Substitutions in a minibinder designed against a GHKL domain-containing protein

The target was a GHKL domain-containing protein from Leuconostoc mesenteroides.

Target sequence: MRSIYEDGLKNSPNVLNHGNHTLGSLTKIDIPAIKSILSNKIILALEKGIHIEFEIEQKWSTCHVDVFDYIRMLGILLDNAIEASEACSMAFINIAFITDNIKQEHRLIIENSTNQEFINIGHIFQDGVTSKGANRGIGLSNMQHILSNYEQAHIETEYSNYRFRQTLITQG

Starting minibinder sequence: SLLKDLKEWREFAEKIKAAGGKDKEKQVAFADEIVKDVKDIDELEAVLGEAYARFQGELDDAAQDFFIEVKKAVVKKRRQ

Here is the predicted structure of the unmutated complex.
């Protein structure tokens, strides 16, 4: 089934102009620190030639965890996505902010291209483990330490067909 | 006072880095000093988050650790 968004996107030349910059959609993020780190990382990714898709349907005015901890985790996730997708000939990052008002749940989805044929998901969160040889695996272990302070927050990781997805889930 | 301007905050973080920002004891001491006489702890916390979000990618690990120490000092001060 084709969505209303897909039909609208086909008929709008502005979609092509927003394909490299989605900063207008950032107005739905009403938390200054989150907007700031997100815009800075998106700009960095675009400067590196990474294709960015950004989707948010509902205004995001509250955060279910401490905002400082959230921007630390968001920074880690985006840096990892940028680093991994840089190595790809068809580099992309998809970002989605999803709100479920019934469950009082926020889902941040960050999906990136990767050139790795195989990823052991259970192994990438261990201290000192990194896909790049730098100490970037420490970043994912740091995110686990931050998450350990919140019973209402966790991360889901999926890999399939050269696409790596992390979903940060926080509940009120 | 040190946090009225995001540019001043960035310059302060760079000065800490230059003066031996890897020294955890100095980082803790400076973080405690920043929050010691703050008039509006909520404003300090908001500016801290915005400064971190804006400058984090431009700072080495030691300078980023300093922002974390200031956040810890804010939490500690708020509980008193």
């Amino acid at each position: 089934m084709r969505s209303i968004y897909e039909d609208g996107l086909k008929n709008s030349p502005n979609v092509l102009n927003h394909g490299n910059h989605t900063l207008g959609s950032l107005t739905k993020i009403d938390i200054p620190a989150i907007k700031s780190i997100l815009s800075n990382k998106i700009i960095l990714a675009l400067e590196k030639g990474i294709h960015i898709e950004f989707e948010i349907e509902q205004k995001w005015s509250t955060c279910h965890v401490d905002v400082f901890d959230y921007i630390r985790m968001l920074g880690i996730l985006l840096d990892n996505a940028i680093e991994a997708s840089e190595a790809c000939s068809m580099a992309f990052i998809n970002i989605a902010f999803i709100t479920d008002n019934i469950k009082q749940e926020h889902r941040l989805i960050i999906e990136n291209s990767t050139n790795q044929e195989f990823i052991n998901i259970g192994h990438i969160f261990q201290d000192g483990v990194t896909s790049k040889g730098a100490n970037r695996g420490i970043g994912l272990s740091n995110m686990q330490h931050i998450l350990s302070n919140y019973e209402q927050a966790h991360i889901e990781t999926e890999y399939s067909n050269y696409r790596f997805r992390q979903t940060l889930i926080t509940q009120g | 006072s040190l946090l009225k301007d995001l540019k001043e905050w960035r310059e302060f973080a760079e000065k800490i880095k230059a003066a031996g920002g890897k020294d955890k004891e100095k980082q803790v001491a400076f973080a405690d000093e920043i929050v010691k006489d703050v008039k509006d702890i909520d404003e300090l916390e908001a500016v801290l988050g915005e400064a971190y979000a804006r400058f984090q990618g431009e700072l080495d690990d030691a300078a980023q650790d300093f922002f974390i120490e200031v956040k810890k000092a804010v939490v500690k001060k708020r509980r008193q």

All structures and effects on binding described here were predicted computationally, and none was measured.

Trial 1 introduced Q56N into helix 3 of the binder, and predicted affinity fell. Q56 had formed a hydrogen bond with target K41. Asparagine keeps the amide but is one methylene shorter, which may have mattered in this sequence, although the variant could not be placed reliably on the target. The starting design remained the parent sequence.

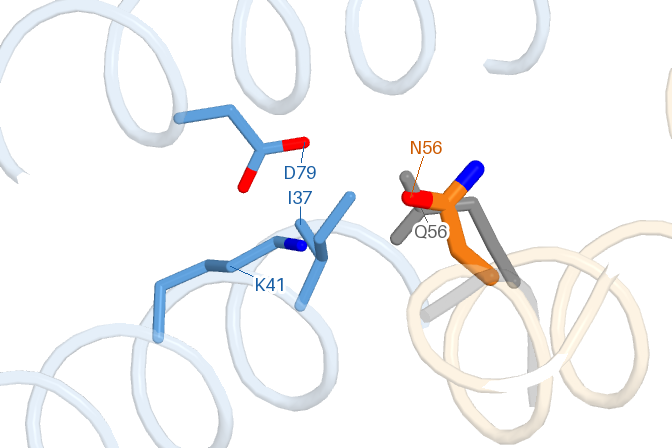
Q56N overlaid on the parent pose near target I37, K41 and D79, with the old side chain in gray, the new one in orange and target residues in blue. Only one of the repeated predictions is pictured each time, with dashes for its possible hydrogen bonds; a bond that most other predictions lack is treated as absent in the text.

In trial 2, A53I in helix 3 was predicted to be strongly deleterious. The alanine had packed against A33 and I37 on a target helix, and no dependable binding mode emerged with isoleucine. A bulky, branched side chain probably did not fit where a methyl group had let the helices approach closely.

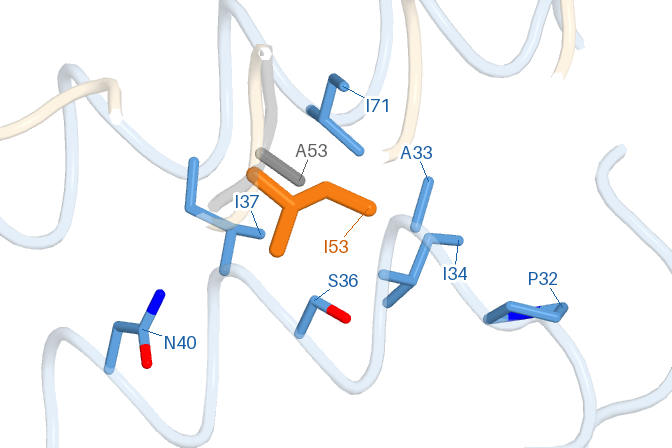
A53I overlaid on the parent pose among target P32, A33, I34, S36, I37, N40 and I71.

Trial 3 tested K71A in helix 4, and predicted affinity fell sharply. The binder's lysine had made a salt bridge with target D66 while lying against target F68. Alanine has neither the charge nor the length for these roles, which may explain why the binder's position became uncertain.

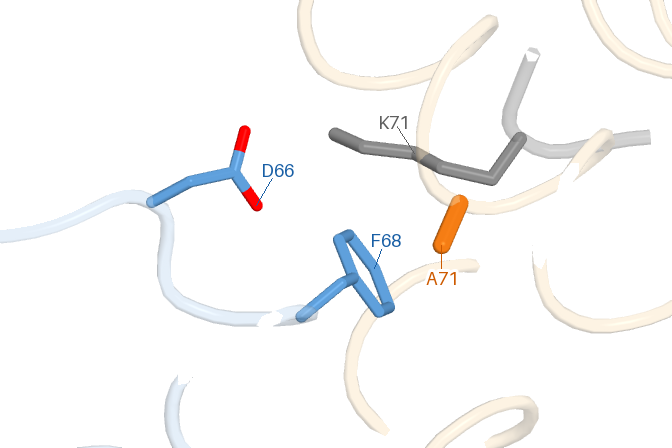
K71A with target D66 and F68.

K71R, in trial 4, was predicted to be highly deleterious and gave no reliable complex. Arginine could in principle have kept the salt bridge with target D66, so positive charge alone was evidently insufficient. Its broad guanidinium group may have fitted poorly beside target F68.

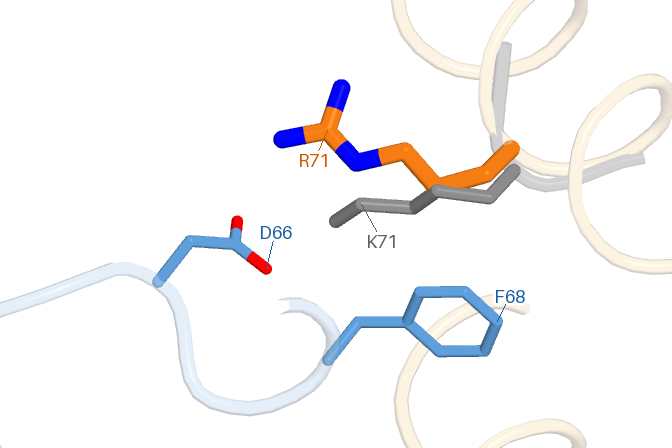
K71R overlaid on the parent pose beside target D66 and F68.

With A62K in trial 5, predicted affinity dropped steeply. This helix 4 alanine had no persistent contact with the target, yet the variant could not be docked with confidence. The contacts did not explain the loss, and the starting design was still the parent sequence.

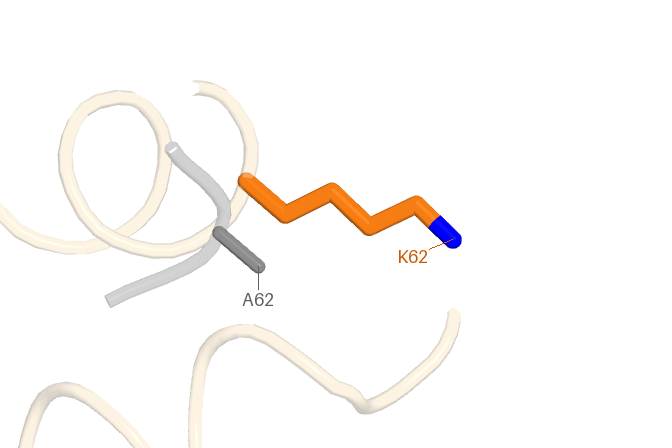
A62K, with no target residue close enough to be drawn.

Trial 6 placed D60N in the loop between binder helices 3 and 4, and predicted affinity rose. The substitution removed a negative charge with little change in shape. Neither residue touched the target consistently, so any benefit was presumably indirect. D60N was carried into the parent sequence.

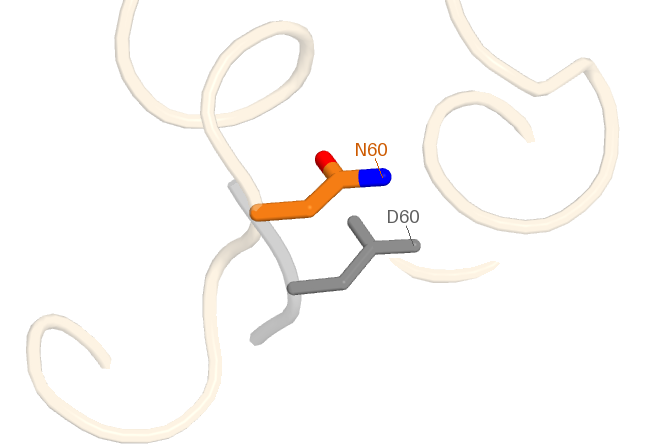
D60N, with no target residue within drawing range.

Trial 7 applied Q56N to this new parent sequence, and the substitution was predicted to be deleterious. Here Q56 had hydrogen-bonded to both K41 and D79 of the target. N56 kept the bond to K41 and packed against target I37 but lost D79, an exchange that appeared unfavorable in this background. Q56 was retained.

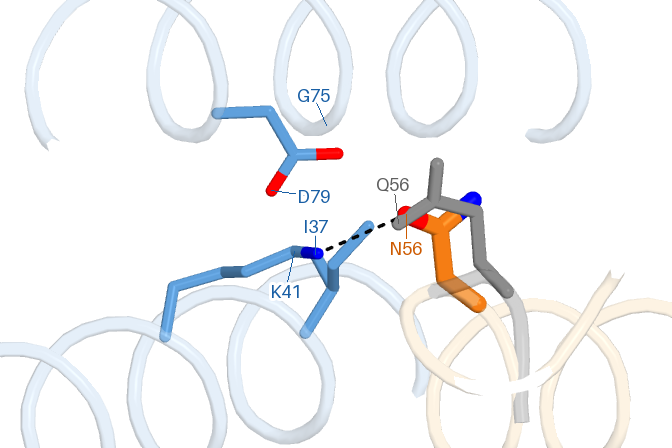
Q56N with target I37, K41, G75 and D79.

In trial 8, K71I lowered predicted affinity substantially. Isoleucine offers a nonpolar surface to target F68 but cannot replace the lysine's salt bridge with target D66. That loss may have been costly in this background, though the modelled complex was too uncertain to show it. K71 stayed in place.

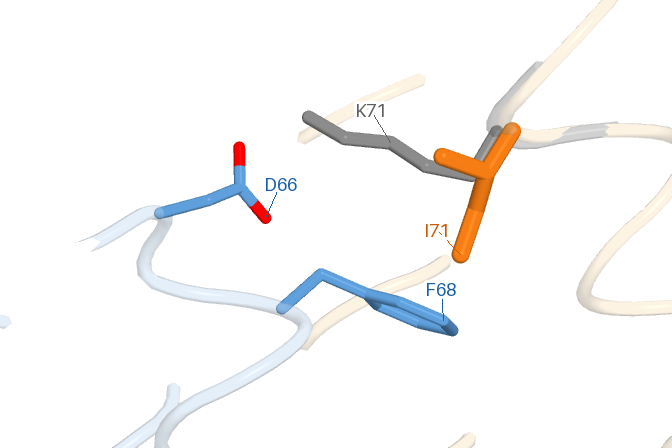
K71I overlaid on the parent pose next to target D66 and F68.

Trial 9 made the substitution G57Q in helix 3, and predicted affinity rose sharply. The glycine had only grazed target K41, whereas glutamine reached target L44 and packed against it. The gain plausibly came from this added contact, and perhaps from glutamine's greater tendency to form a helix. G57Q joined D60N in the parent sequence.

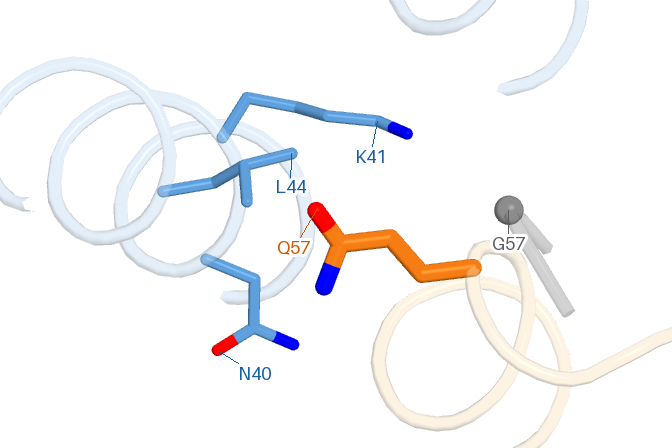
G57Q with target N40, K41 and L44.

E45K, tested in helix 3 in trial 10, was predicted to be strongly deleterious. E45 had sat close to the like charge of target D66, so a lysine might have been expected to relieve repulsion. Instead, no trustworthy pose was obtained. The original contacts did not account for this result, and E45 was kept.

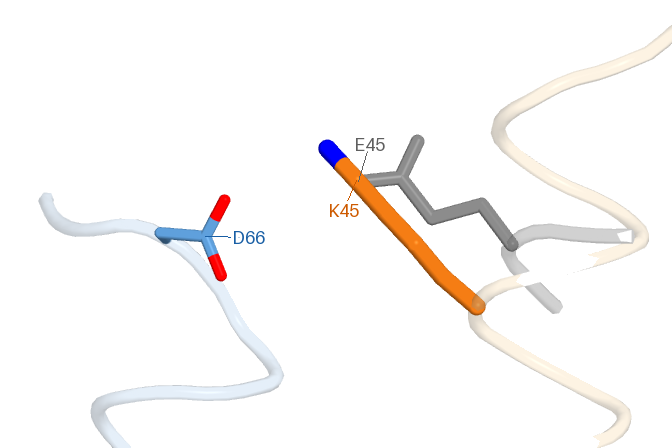
E45K overlaid on the parent pose near target D66.

Trial 11 introduced Q27L into helix 2, and predicted affinity fell markedly. Q27 had made no lasting contact with the target, and the leucine variant lacked a well-defined binding mode. An effect on the binder's own fold was possible, but the interface offered no explanation.

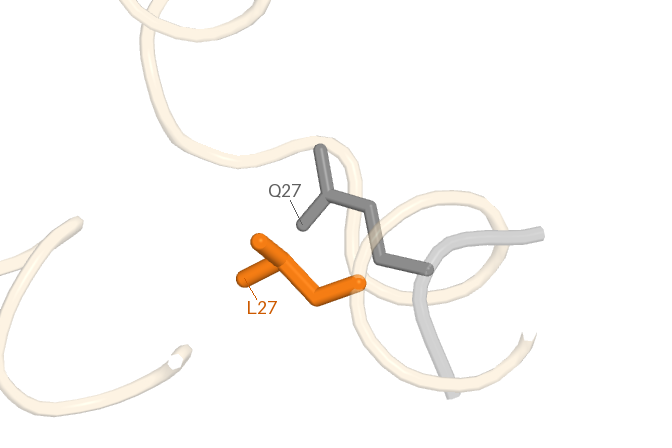
Q27L overlaid on the parent pose, with no target residue near enough to be drawn.

In trial 12, Q56N was made in the parent sequence carrying G57Q and D60N, and was predicted to be beneficial. As in trial 7, it gave up the hydrogen bond to target D79, kept the one to target K41 and added packing on target I37. This time it also packed against K41. Because the parent sequences of the two trials differed only by G57Q, the neighboring glutamine appeared to make the shorter amide preferable. Q56N was carried forward.

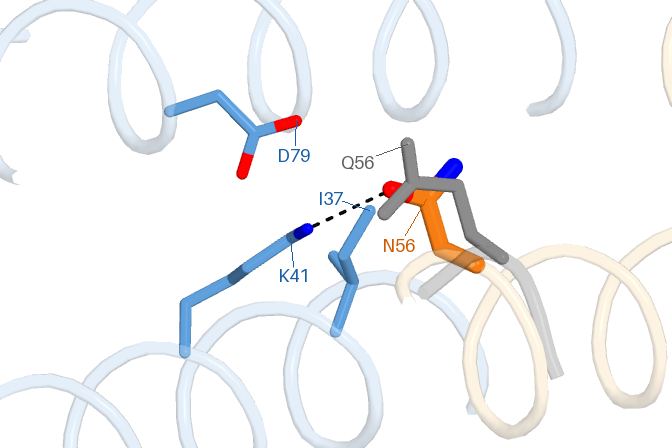
Q56N with target I37, K41 and D79.

Trial 13 combined R54E in helix 3 with K71I in helix 4, and predicted affinity increased. The backbone of R54 had hydrogen-bonded to target N40, which E54 only brushed. Binder I71 preserved the packing on target F68 without the salt bridge to target D66. The binder also shifted: its E45 lost the close approach to target D66 and settled against target F68, and its A46 met target P32. Binder E50 exchanged a hydrogen bond with target S36 for packing, while binder Y52 lost contact with F68.

Reduced repulsion and new packing may have compensated for the missing salt bridge. Neither substitution could be credited individually, since R54E was never tested alone and K71I alone had been predicted to be strongly deleterious in an earlier background. Both entered the parent sequence.

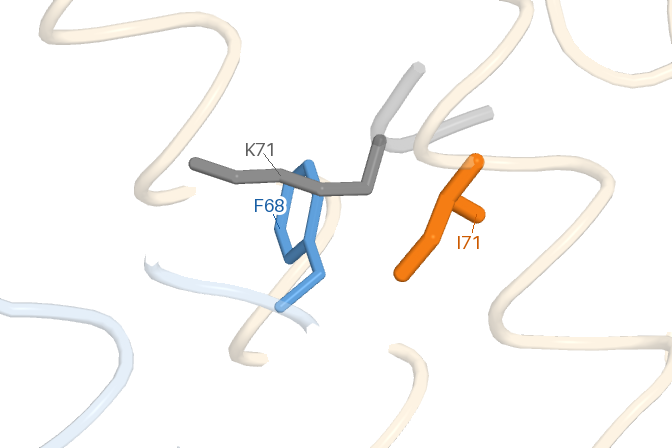
K71I beside target F68, with the previous binder overlaid on the new pose.

With E45D in trial 14, predicted affinity declined steeply. In the shifted pose, binder E45 had rested against target F68, and the aspartate variant could not be positioned with confidence. Aspartate keeps the charge but is shorter and less suited to a helix, so it may have weakened either that packing or helix 3 itself.

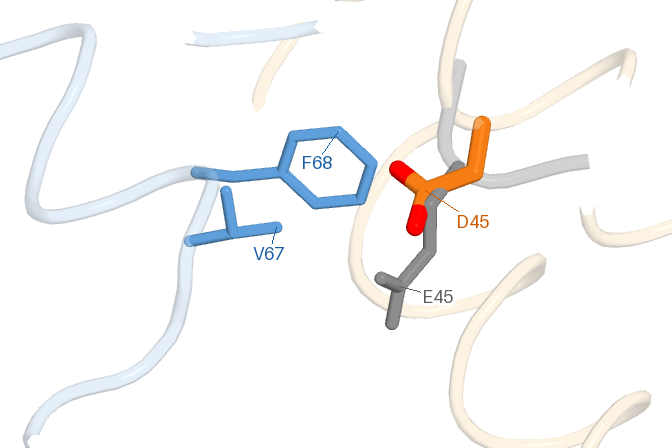
E45D overlaid on the parent pose near target V67 and F68.

Trial 15 tested Y52M in helix 3, which was predicted to be highly deleterious and left the binding mode unresolved. The tyrosine had packed against target I37 and target I71. A slender, flexible methionine probably could not cover this hydrophobic patch as the rigid aromatic ring had.

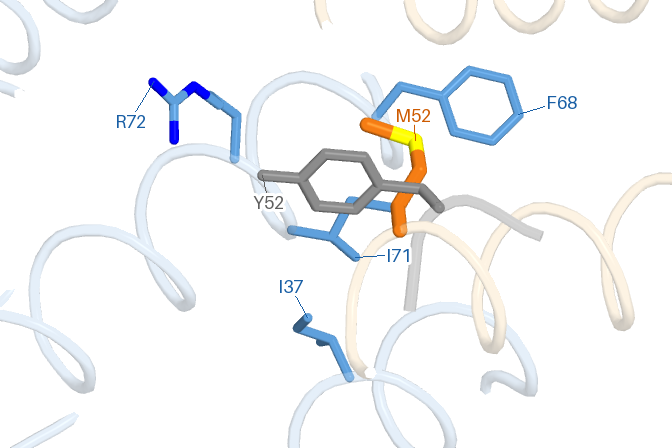
Y52M overlaid on the parent pose among target I37, F68, I71 and R72.

In trial 16, K72Q in helix 4 was predicted to be neutral. The lysine had packed on target F68 and formed a salt bridge with target D69. Glutamine maintained the packing and hydrogen-bonded to target D66 and D69, while binder E50 lost its packing on target S36. These changes seemed roughly to cancel, and the parent sequence kept K72.

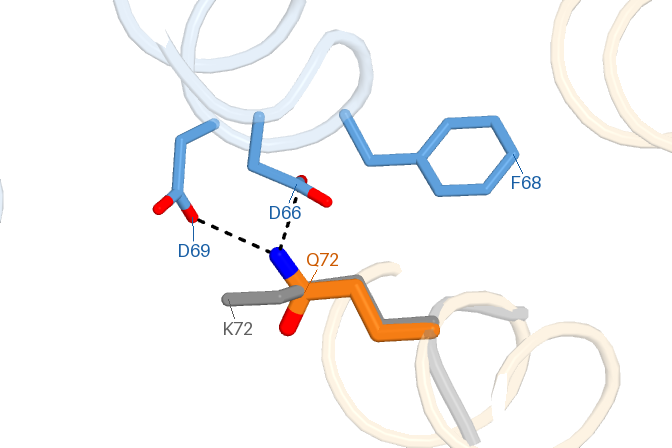
K72Q with target D66, F68 and D69.

The best design overall was the one from trial 13, carrying R54E, Q56N, G57Q, D60N and K71I. Its interface was modelled with confidence, and its predicted affinity was far above that of the starting design.

Final minibinder sequence: SLLKDLKEWREFAEKIKAAGGKDKEKQVAFADEIVKDVKDIDELEAVLGEAYAEFNQELNDAAQDFFIEVIKAVVKKRRQ

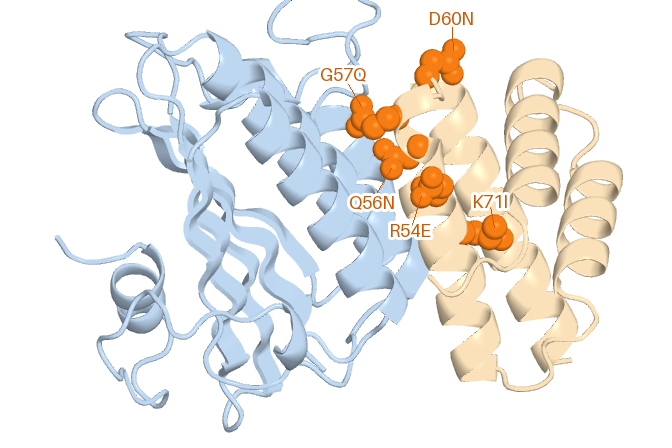
The final complex, with the target in pale blue, the binder in pale orange and the side chains that differ from the start as orange spheres.

Taken together, the predictions favored a binder that covered the target's exposed hydrophobic residues with helices 3 and 4. Target F68 was contacted by binder E45, L48, I68, I71, K72 and V75, through nonpolar side chains or the aliphatic stems of long charged ones. Target I37 was best served by an aromatic ring at binder position 52, which also packed on target I71, and by a small residue at position 53.

Polar contacts bordered this core. The predictions favored glutamine at binder position 57, which in the final model packed on target L44 and hydrogen-bonded to target D79. At position 56 they favored an amide bonded to target K41, with asparagine preferred only once Q57 was present, and at loop position 60 they favored asparagine over aspartate. Binder D61 and D65 formed salt bridges with target R72, and binder Q64 hydrogen-bonded to it, although these positions were not varied. Either lysine or glutamine suited position 72, opposite target D69.

The predictions argued against added bulk at binder position 53, methionine at 52, and either aspartate or lysine at 45. They also disfavored replacing K71 on its own, as isoleucine was accepted there only in a later background together with R54E. A62K and Q27L were both predicted to be strongly deleterious, so positions away from the interface could not be assumed to tolerate substitution.